# A nanobody against a Paracoccaceae RNA-binding protein

The starting design was a 120-residue nanobody set against the strands and adjoining loops of an RNA-binding protein from a Paracoccaceae bacterium, possibly a single domain of it. All structures here were computed, and changes in binding reflect how a prediction model rated each interface, not a measurement.

Target sequence: MKELEHCRIDKWLWACRFFKTRSISHKVVEHGKVRLNGRKLRKPSTLLRITDVITLTRGDSVIVVRVLSLPLHRGSAKNSADWYANI

Starting nanobody: EVQLAESGGGLVEPGGSLRLSCAASGRTSGIFLMGWGRQAPGKQRELVATIFSDGDTLYVDSVKGRFTISRDNAKNTVYLQMNSLKPEDTAVYYCNAIRQIGSGRAEASWGQGTQVTVSS

In silico complex, binder last:
């Protein structure tokens, strides 16, 4: 699969199936619910790089992941789990 | 490397309180997140409370209002004050820290864990 050098955080969150739609991902970032390398983000267009660390809450879970891949498309449940590592 | 030493676990009755401590030592510069995870028997480890270098905190819903994470920067120590404990809080509690060690790289460290048992 072709890998991007950069990817918007809202698209990445959706592509990795953390959120059901891009609109939800966009709103979650705008509301300050996502951190990149410890910094709170408000700009959903913020670009990610491989090895970045993302912190968020999703439902009743606190999630901390390292970015392993920057995919072009929304993944299946199986494939998307390979694009990040829980840390 | 970051070394993490947890303490403060024990046996308490439902409704009781415990305070966990976690001292960080070693290469602590660049830590941007510390927190507590827990692992109950037969379950995966889950993060329950997180504190960032700017002082902001995150909690899972099941502990909000009962657990408070705090930090003593002078001692490189984080605390988890656990009040109104319930049997479902029974787990091994692990301290963690995430340290940035280069552009875009991060290292996660976990302690050895301290047992918390809530039982009558």
């Amino acid at each position: 699969m072709k890998e991007l050098e950069h990817c918007r955080i809202d698209k990445w969150l959706w592509a990795c199936r953390f959120f059901k739609t891009r609109s939800i991902s966009h709103k979650v970032v705008e509301h300050g619910k996502v951190r990149l390398n410890g910094r709170k983000l408000r700009k959903p267009s913020t670009l990610l790089r491989i090895t970045d660390v993302i912190t968020l809450t999703r439902g009743d879970s606190v999630i901390v992941v390292r970015v392993l891949s920057l995919p072009l498309h929304r993944g299946s449940a199986k494939n998307s789990a390979d694009w990040y590592a829980n840390i | 490397e970051v070394q993490l030493a947890e303490s403060g676990g024990g046996l308490v009755e439902p409704g009781g309180s415990l305070r966990l401590s976690c001292a960080a030592s070693g290469r602590t510069s660049g830590i941007f997140l510390m927190g507590w995870g827990r692992q109950a028997p037969g379950k995966q480890r889950e993060l329950v409370a997180t504190i960032f270098s700017d002082g902001d905190t995150l909690y899972v819903d099941s502990v909000k209002g009962r657990f408070t994470i705090s930090r003593d920067n002078a001692k490189n120590t984080v605390y988890l004050q656990m009040n109104s404990l319930k049997p479902e809080d029974t787990a091994v509690y692990y301290c963690n820290a995430i340290r940035q060690i280069g552009s875009g790289r991060a290292e996660a460290s976990w302690g050895q864990g301290t047992q918390v048992t809530v039982s009558s």

Residues are numbered sequentially along each chain, without an antibody numbering scheme, and mutations always belong to the binder.

In CDR1, Phe32 lay against target Asn37, Gly38 and Val53. In CDR2, Phe52 covered target Arg35, Gly38 and Thr55, and Leu58 met target Thr57. Binder Asp54 formed a salt bridge with target Arg35, while binder Asp56 paired with target Arg35 and Lys40. CDR3 ran past target Thr51, Val53 and Arg66, with its Ile98 and Ala108 resting on target Ile87. The framework also took part, with Leu47 against target Val62 and Val64, and residues 60 to 62 beside target Asp60.

## The three CDR loops

Phe32Leu/Leu58Asp/Ala106Ser sharply decreased predicted affinity relative to the starting design, the first parent sequence. The mutant could not be placed reliably, so its contacts were unknown. Losing the ring over target Asn37 and Gly38, or bringing a charge against target Thr57, could have been responsible.

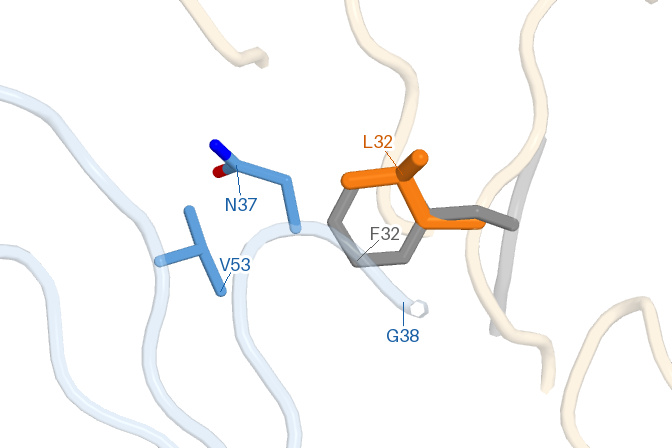
Phe32Leu beside target Asn37, Gly38 and Val53, with the old side chain gray, the new one orange and target residues blue. Throughout, dashed lines are the polar contacts of just the one model drawn; the text follows the consensus of the predictions, so the two can differ.

Asp54Ser/Glu107Tyr/Ala108Gly was expected to hurt badly, and no dependable binding geometry emerged. Serine could not replace the salt bridge to target Arg35, and glycine removed the methyl group at target Ile87. Binder Glu107 had only grazed target Arg66.

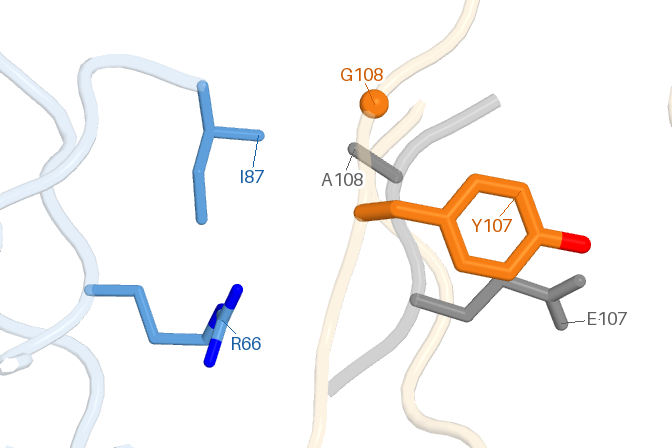
Ala108Gly and Glu107Tyr with target Arg66 and Ile87.

With Phe52Glu/Asp56Trp/Gln100Ser, predicted affinity fell steeply and the docking became uncertain. Tryptophan removed the charge that had paired with target Arg35 and Lys40. Glutamate added one nearby, but presumably could not substitute for it or for the lost phenyl ring. Binder Gln100 had scarcely reached target Asn37.

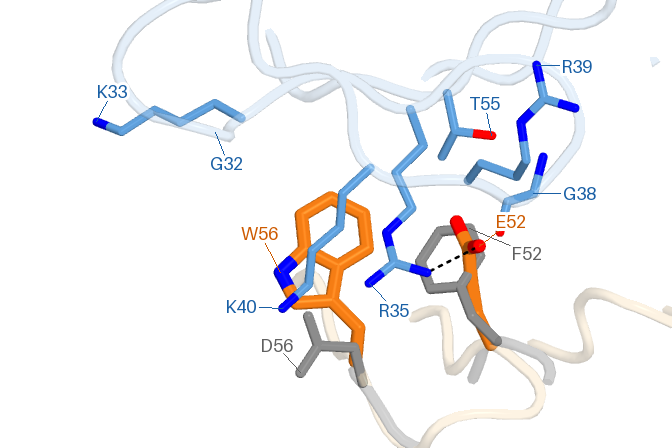
Phe52Glu and Asp56Trp near target Arg35, Gly38, Lys40 and Thr55.

## CDR3 along target Thr51 and Arg66

Arg105Tyr/Ala106Ser increased predicted affinity and became the parent sequence. Binder Ala106 had packed on target Val53 and made a backbone hydrogen bond to target Arg66; serine instead bonded to the backbone of target Thr51. Tyrosine, like the arginine before it, only brushed target Thr51. Elsewhere, binder Asp61 gained a hydrogen bond between its backbone and that of target Asp60, and binder Val60 lost its packing. The serine bond may have helped, as may removing a positive charge near target Arg66, but the mutations were not separated.

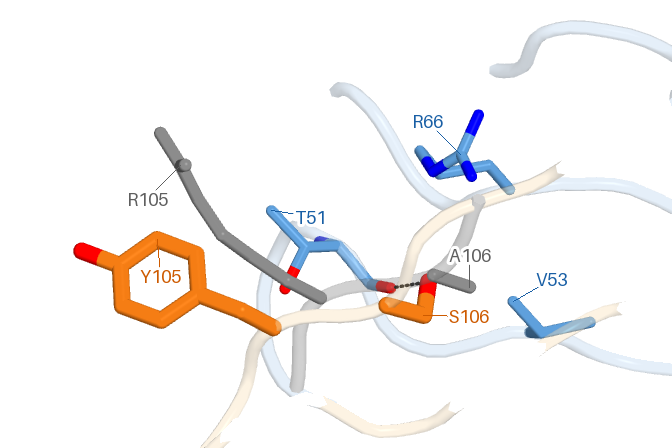
Ala106Ser and Arg105Tyr beside target Thr51, Val53 and Arg66.

Ser103Trp/Ser106Glu brought a large decrease in predicted affinity and left no trustworthy complex. Glutamate removed the hydroxyl that had bonded to target Thr51, and tryptophan added bulk where binder Ser103 had just reached target Arg49. Either might have crowded the loop.

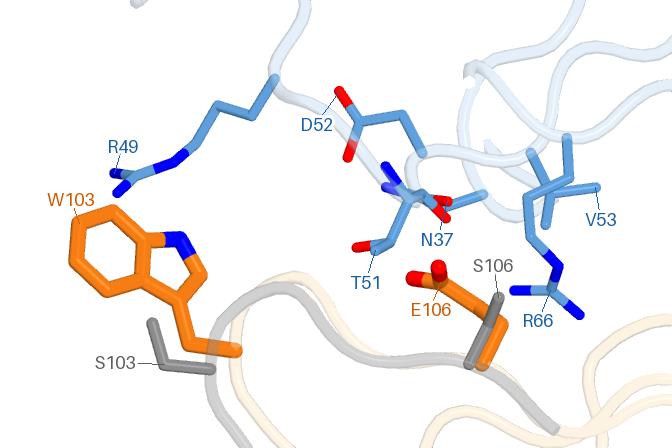
Ser106Glu and Ser103Trp near target Arg49, Thr51, Val53 and Arg66.

Phe32Ile/Ser106Pro/Glu107Leu was expected to hurt considerably. Isoleucine kept target Asn37 and Val53 but lost Gly38, and leucine found no stable partner. Proline packed on target Thr51, Val53 and Arg66 without serine's hydrogen bond. Binder Val60 regained some packing as binder Asp61 loosened from target Asp60. The added packing apparently did not offset these losses.

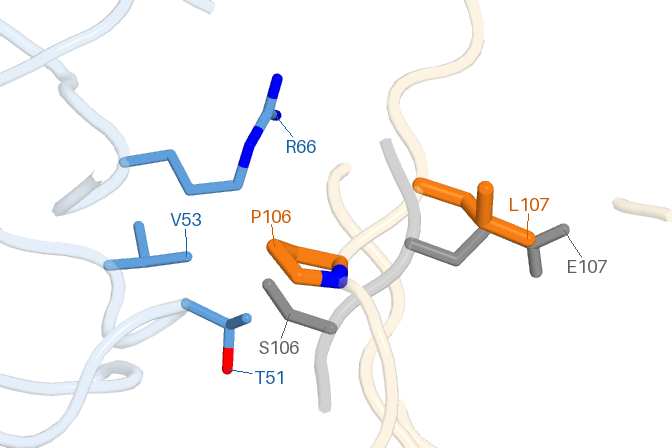
Ser106Pro and Glu107Leu with target Thr51, Val53 and Arg66.

Ile98Ala/Tyr105Asp/Ser106Asp left predicted affinity essentially unchanged, and the parent sequence was kept. Alanine gave up most of the packing on target Val53 and Ile87, and binder Asp105 made no lasting contact. However, binder Asp106 formed a salt bridge with target Arg66, and binder Ile101 settled on target Thr51, so gains and losses may have cancelled.

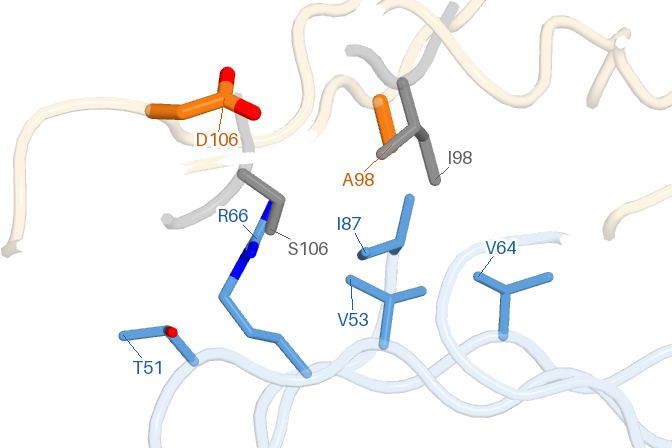
Ile98Ala and Ser106Asp among target Thr51, Val53, Val64, Arg66 and Ile87.

## The target loop at Asn37 and Gly38

Predicted affinity dropped markedly with Phe32Asn/Tyr59Arg. Asparagine still packed on target Asn37 and Gly38, and even bonded to the backbone of Asn37, but lost target Val53. Arginine stayed marginal at target Val62, and binder Asp61 lost its backbone-to-backbone bond with target Asp60. A small amide may have been a poor exchange for a broad ring, and added positive charge may not have suited this basic target.

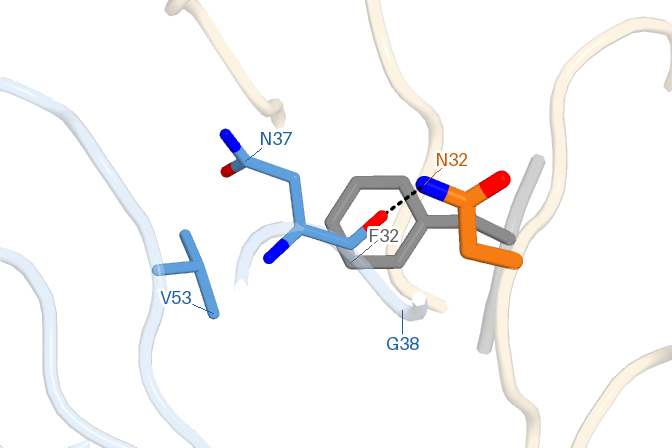
Phe32Asn beside target Asn37, Gly38 and Val53.

Phe32Gln/Phe52Tyr/Ser106Phe was also expected to hurt greatly, with no reliable placement to inspect. It altered both rings that had flanked target Gly38 and put a large side chain where serine had bonded to target Thr51. The conservative change at position 52 could not be judged in this company.

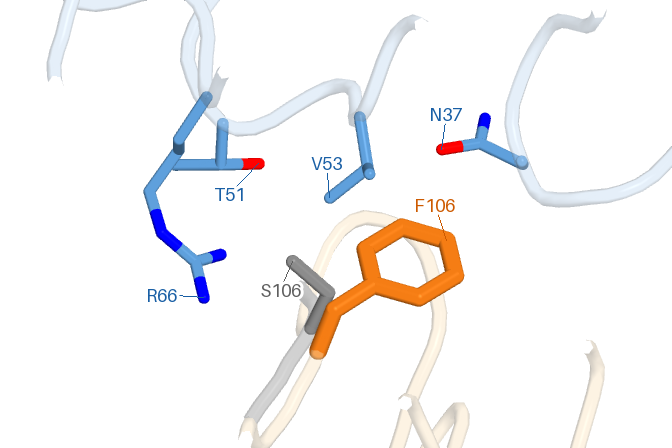
Ser106Phe with target Asn37, Thr51, Val53 and Arg66.

For Phe32Ser/Tyr105Phe, the decrease in predicted affinity was large. Serine barely reached target Gly38 and left target Asn37 and Val53, although binder Gln100 moved onto Asn37. Phenylalanine skimmed target Thr51 just as tyrosine had, which made the lost ring at position 32 the likelier cause.

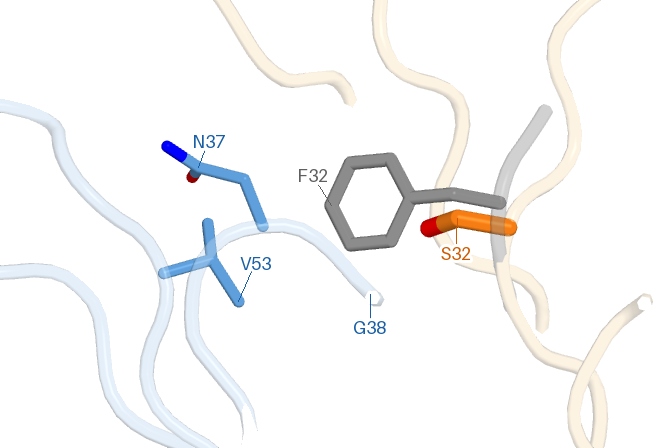
Phe32Ser near target Asn37, Gly38 and Val53.

Phe32Tyr/Phe52Met/Tyr59Asp was expected to help, and it replaced the parent sequence. Tyrosine kept a ring on target Asn37 and Gly38 while releasing Val53. Methionine held target Arg35 and Thr55 while releasing Gly38, and aspartate remained peripheral at target Val62. Binder Val60 packed on target Asp60 and Ser61 again, though binder Asp61 lost its backbone-to-backbone bond.

In CDR3, Tyr105 now packed on target Thr51 and Arg66 and hydrogen-bonded to Arg66, while binder Ser106 returned to target Val53 and a backbone bond with target Arg66. Since the mutated residues themselves gained no contacts, the benefit may have come from this reseating or from the extra negative charge.

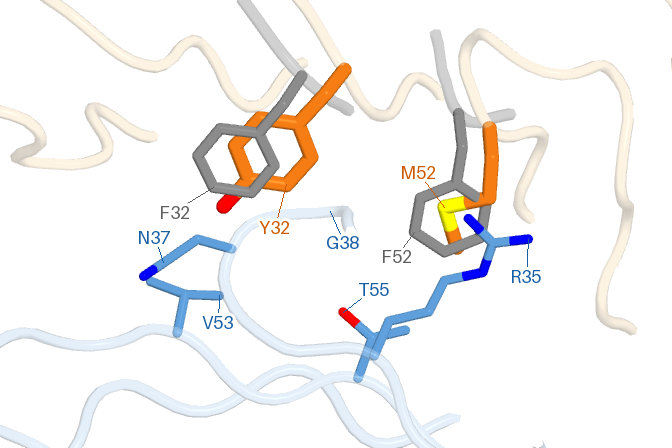
Phe32Tyr and Phe52Met against target Arg35, Asn37, Gly38, Val53 and Thr55.

## The basic side chains and the strands between them

Tyr32Glu/Leu33Asp/Tyr105Asp decreased predicted affinity severely and gave no credible docking. It removed the rings at target Asn37 and Arg66 and put a charge where binder Leu33 had lightly touched target Thr55 and Val64. Negative charge alone was apparently no substitute for a close fit.

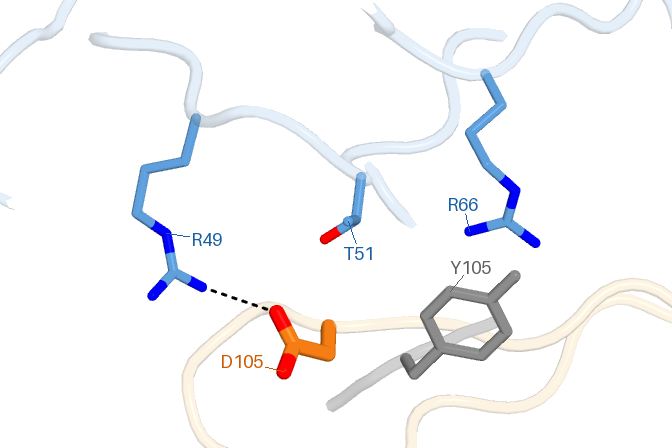
Tyr105Asp beside target Arg49, Thr51 and Arg66.

A heavy loss of predicted affinity followed Asp54Glu/Asp56Tyr, and the binder's position became uncertain. Both aspartates had formed salt bridges with target Arg35, and binder Asp56 also with target Lys40. Tyrosine could not supply that charge, and the longer glutamate either did not compensate or itself fitted poorly.

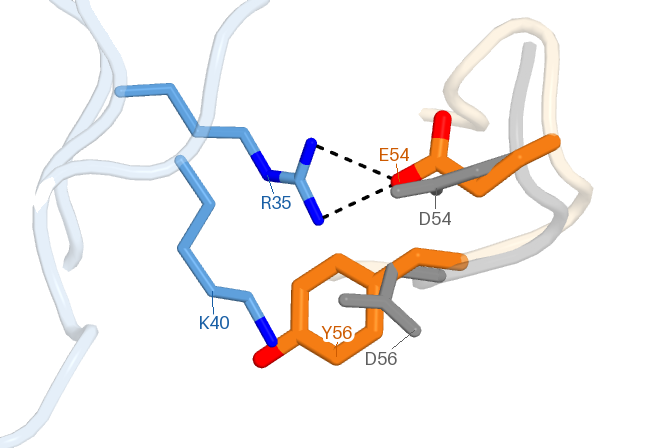
Asp56Tyr and Asp54Glu facing target Arg35 and Lys40.

Leu58Asp/Ser106Lys was expected to hurt substantially and produced no dependable complex. Leucine had packed on target Thr57 and Val62, where a carboxylate would probably be costly to bury. Lysine brought length and a like charge close to target Arg66.

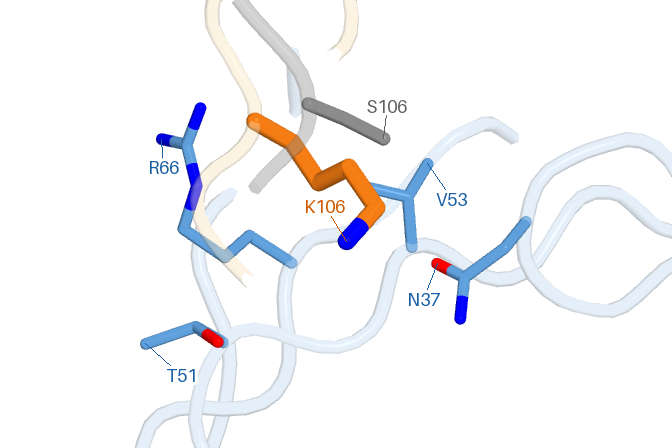
Ser106Lys near target Asn37, Thr51, Val53 and Arg66.

Leu33Thr/Ala108Met sent predicted affinity far below that of the parent sequence, again without a reliable placement. Threonine shortened a nonpolar side chain near target Thr55 and Val64, while methionine may have been too long for the space alanine had filled at target Ile87.

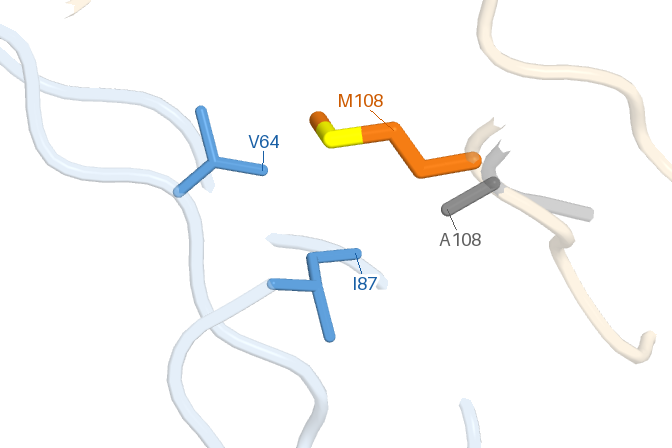
Ala108Met with target Val64 and Ile87.

## CDR1 and CDR3 across the target strands

Leu33Phe/Tyr105Phe/Ala108Val decreased predicted affinity, though less drastically. Binder Phe33 packed on target Val64, binder Val108 stayed on target Ile87, and binder Ser106 gained a hydrogen bond to target Asn37. Binder Phe105 kept its packing on target Thr51 and Arg66 but lost the hydrogen bond to Arg66. That loss was a plausible cause, as was the extra bulk at the other positions.

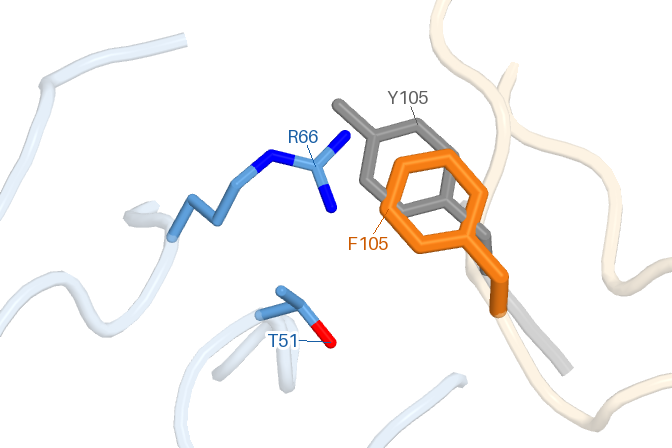
Tyr105Phe against target Thr51 and Arg66.

With Tyr32Glu/Asp56Glu/Tyr105Asp, predicted affinity decreased sharply and no convincing arrangement remained. The mutant kept the charge facing target Arg35 and Lys40 but again replaced the rings at target Asn37 and Arg66 with acids. Aspartate at 105 had been tolerated in an earlier mutant, before the tyrosine engaged target Arg66, so suspicion fell somewhat more on position 32.

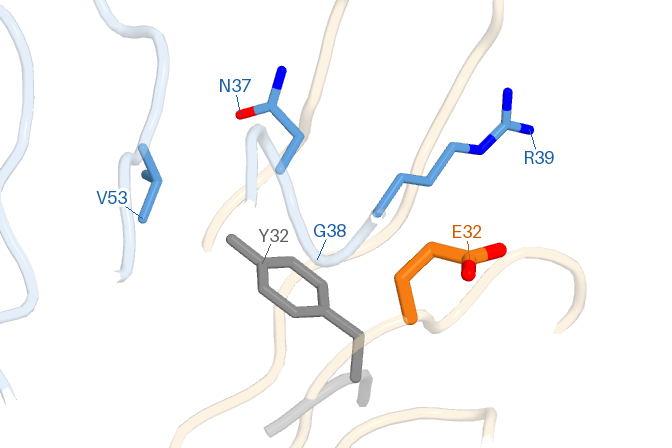
Tyr32Glu beside target Asn37, Gly38, Arg39 and Val53.

Tyr32Phe/Leu33Ala/Ser106Ala was expected to hurt a great deal. Phenylalanine and the alanine at 106 preserved their predecessors' contacts, but binder Ala33 no longer reached the target. Binder Ile98 shifted from target Ile87 to Val64, binder Tyr105 lost its hydrogen bond to target Arg66, and binder Gly104 gained a backbone bond to target Thr51. Leu33 may have supported the binder's loops, although these modest changes did not fully explain so large a decrease.

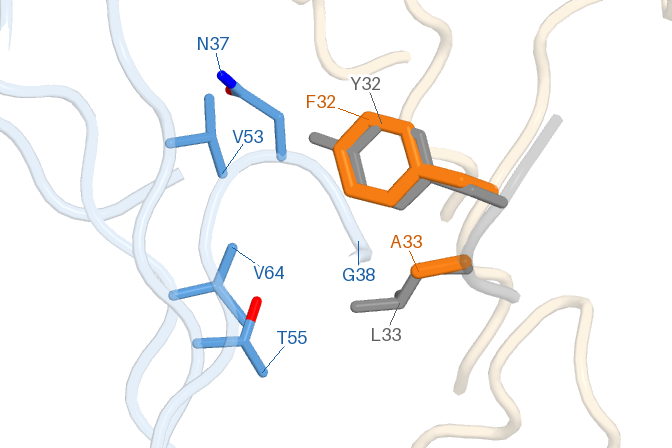
Tyr32Phe and Leu33Ala with target Asn37, Gly38, Val53, Thr55 and Val64.

Tyr32Ile/Leu58Tyr/Ser106Ile lowered predicted affinity steeply and could not be docked with confidence. It took the ring off target Asn37 and Gly38, enlarged the side chain at target Thr57 and Val62, and put a branched one beside target Val53. Any of these could have spoiled the fit.

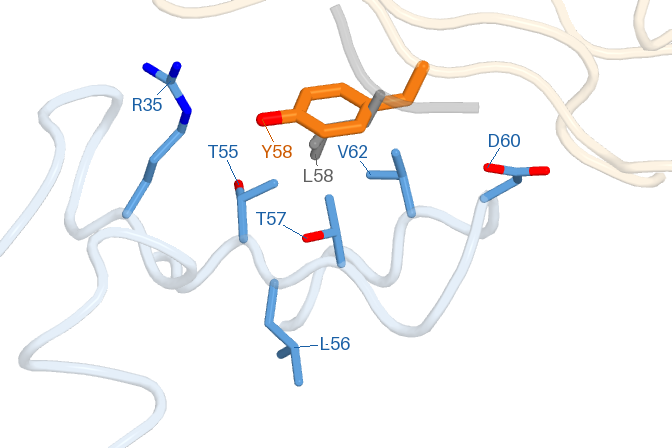
Leu58Tyr near target Arg35, Thr55, Thr57 and Val62.

## The whole interface

The best design carried Phe32Tyr/Phe52Met/Tyr59Asp/Arg105Tyr/Ala106Ser. Its predicted affinity was far higher than that of the starting design, and its modelled interface was moderately confident.

Final nanobody: EVQLAESGGGLVEPGGSLRLSCAASGRTSGIYLMGWGRQAPGKQRELVATIMSDGDTLDVDSVKGRFTISRDNAKNTVYLQMNSLKPEDTAVYYCNAIRQIGSGYSEASWGQGTQVTVSS

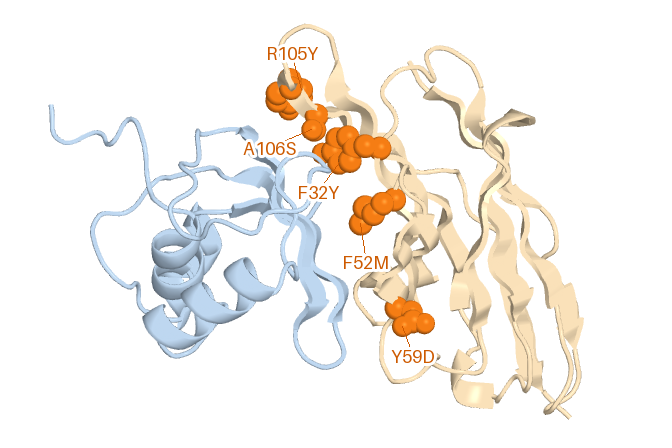
The final complex, with the target pale blue, the binder pale orange and side chains that differ from the start as orange spheres.

Every mutant combined several mutations, so preferences at single positions remain inferences. The predictions favored an aromatic ring at binder position 32, over target Asn37 and Gly38, and aspartates at binder positions 54 and 56, facing target Arg35 and Lys40. Methionine or phenylalanine at binder position 52 covered target Arg35 and Thr55. Leucines at binder positions 33 and 58 appeared worth keeping, along with the unmutated framework contacts around target Asp60, Val62 and Val64.

In CDR3, the predictions favored tyrosine at 105, able both to pack on target Arg66 and to hydrogen-bond with it. They also favored a short side chain at 106, with serine in the best design and aspartate tolerated once, and alanine at 108 beside Ile98 on target Ile87. They disfavored mutants with a nonaromatic residue at binder position 32, altered CDR2 aspartates, bulk at 106 or added positive charge. Negative charge appeared useful where it could pair with a basic target residue or sit at the rim, but generally not in place of a well-packed ring or leucine.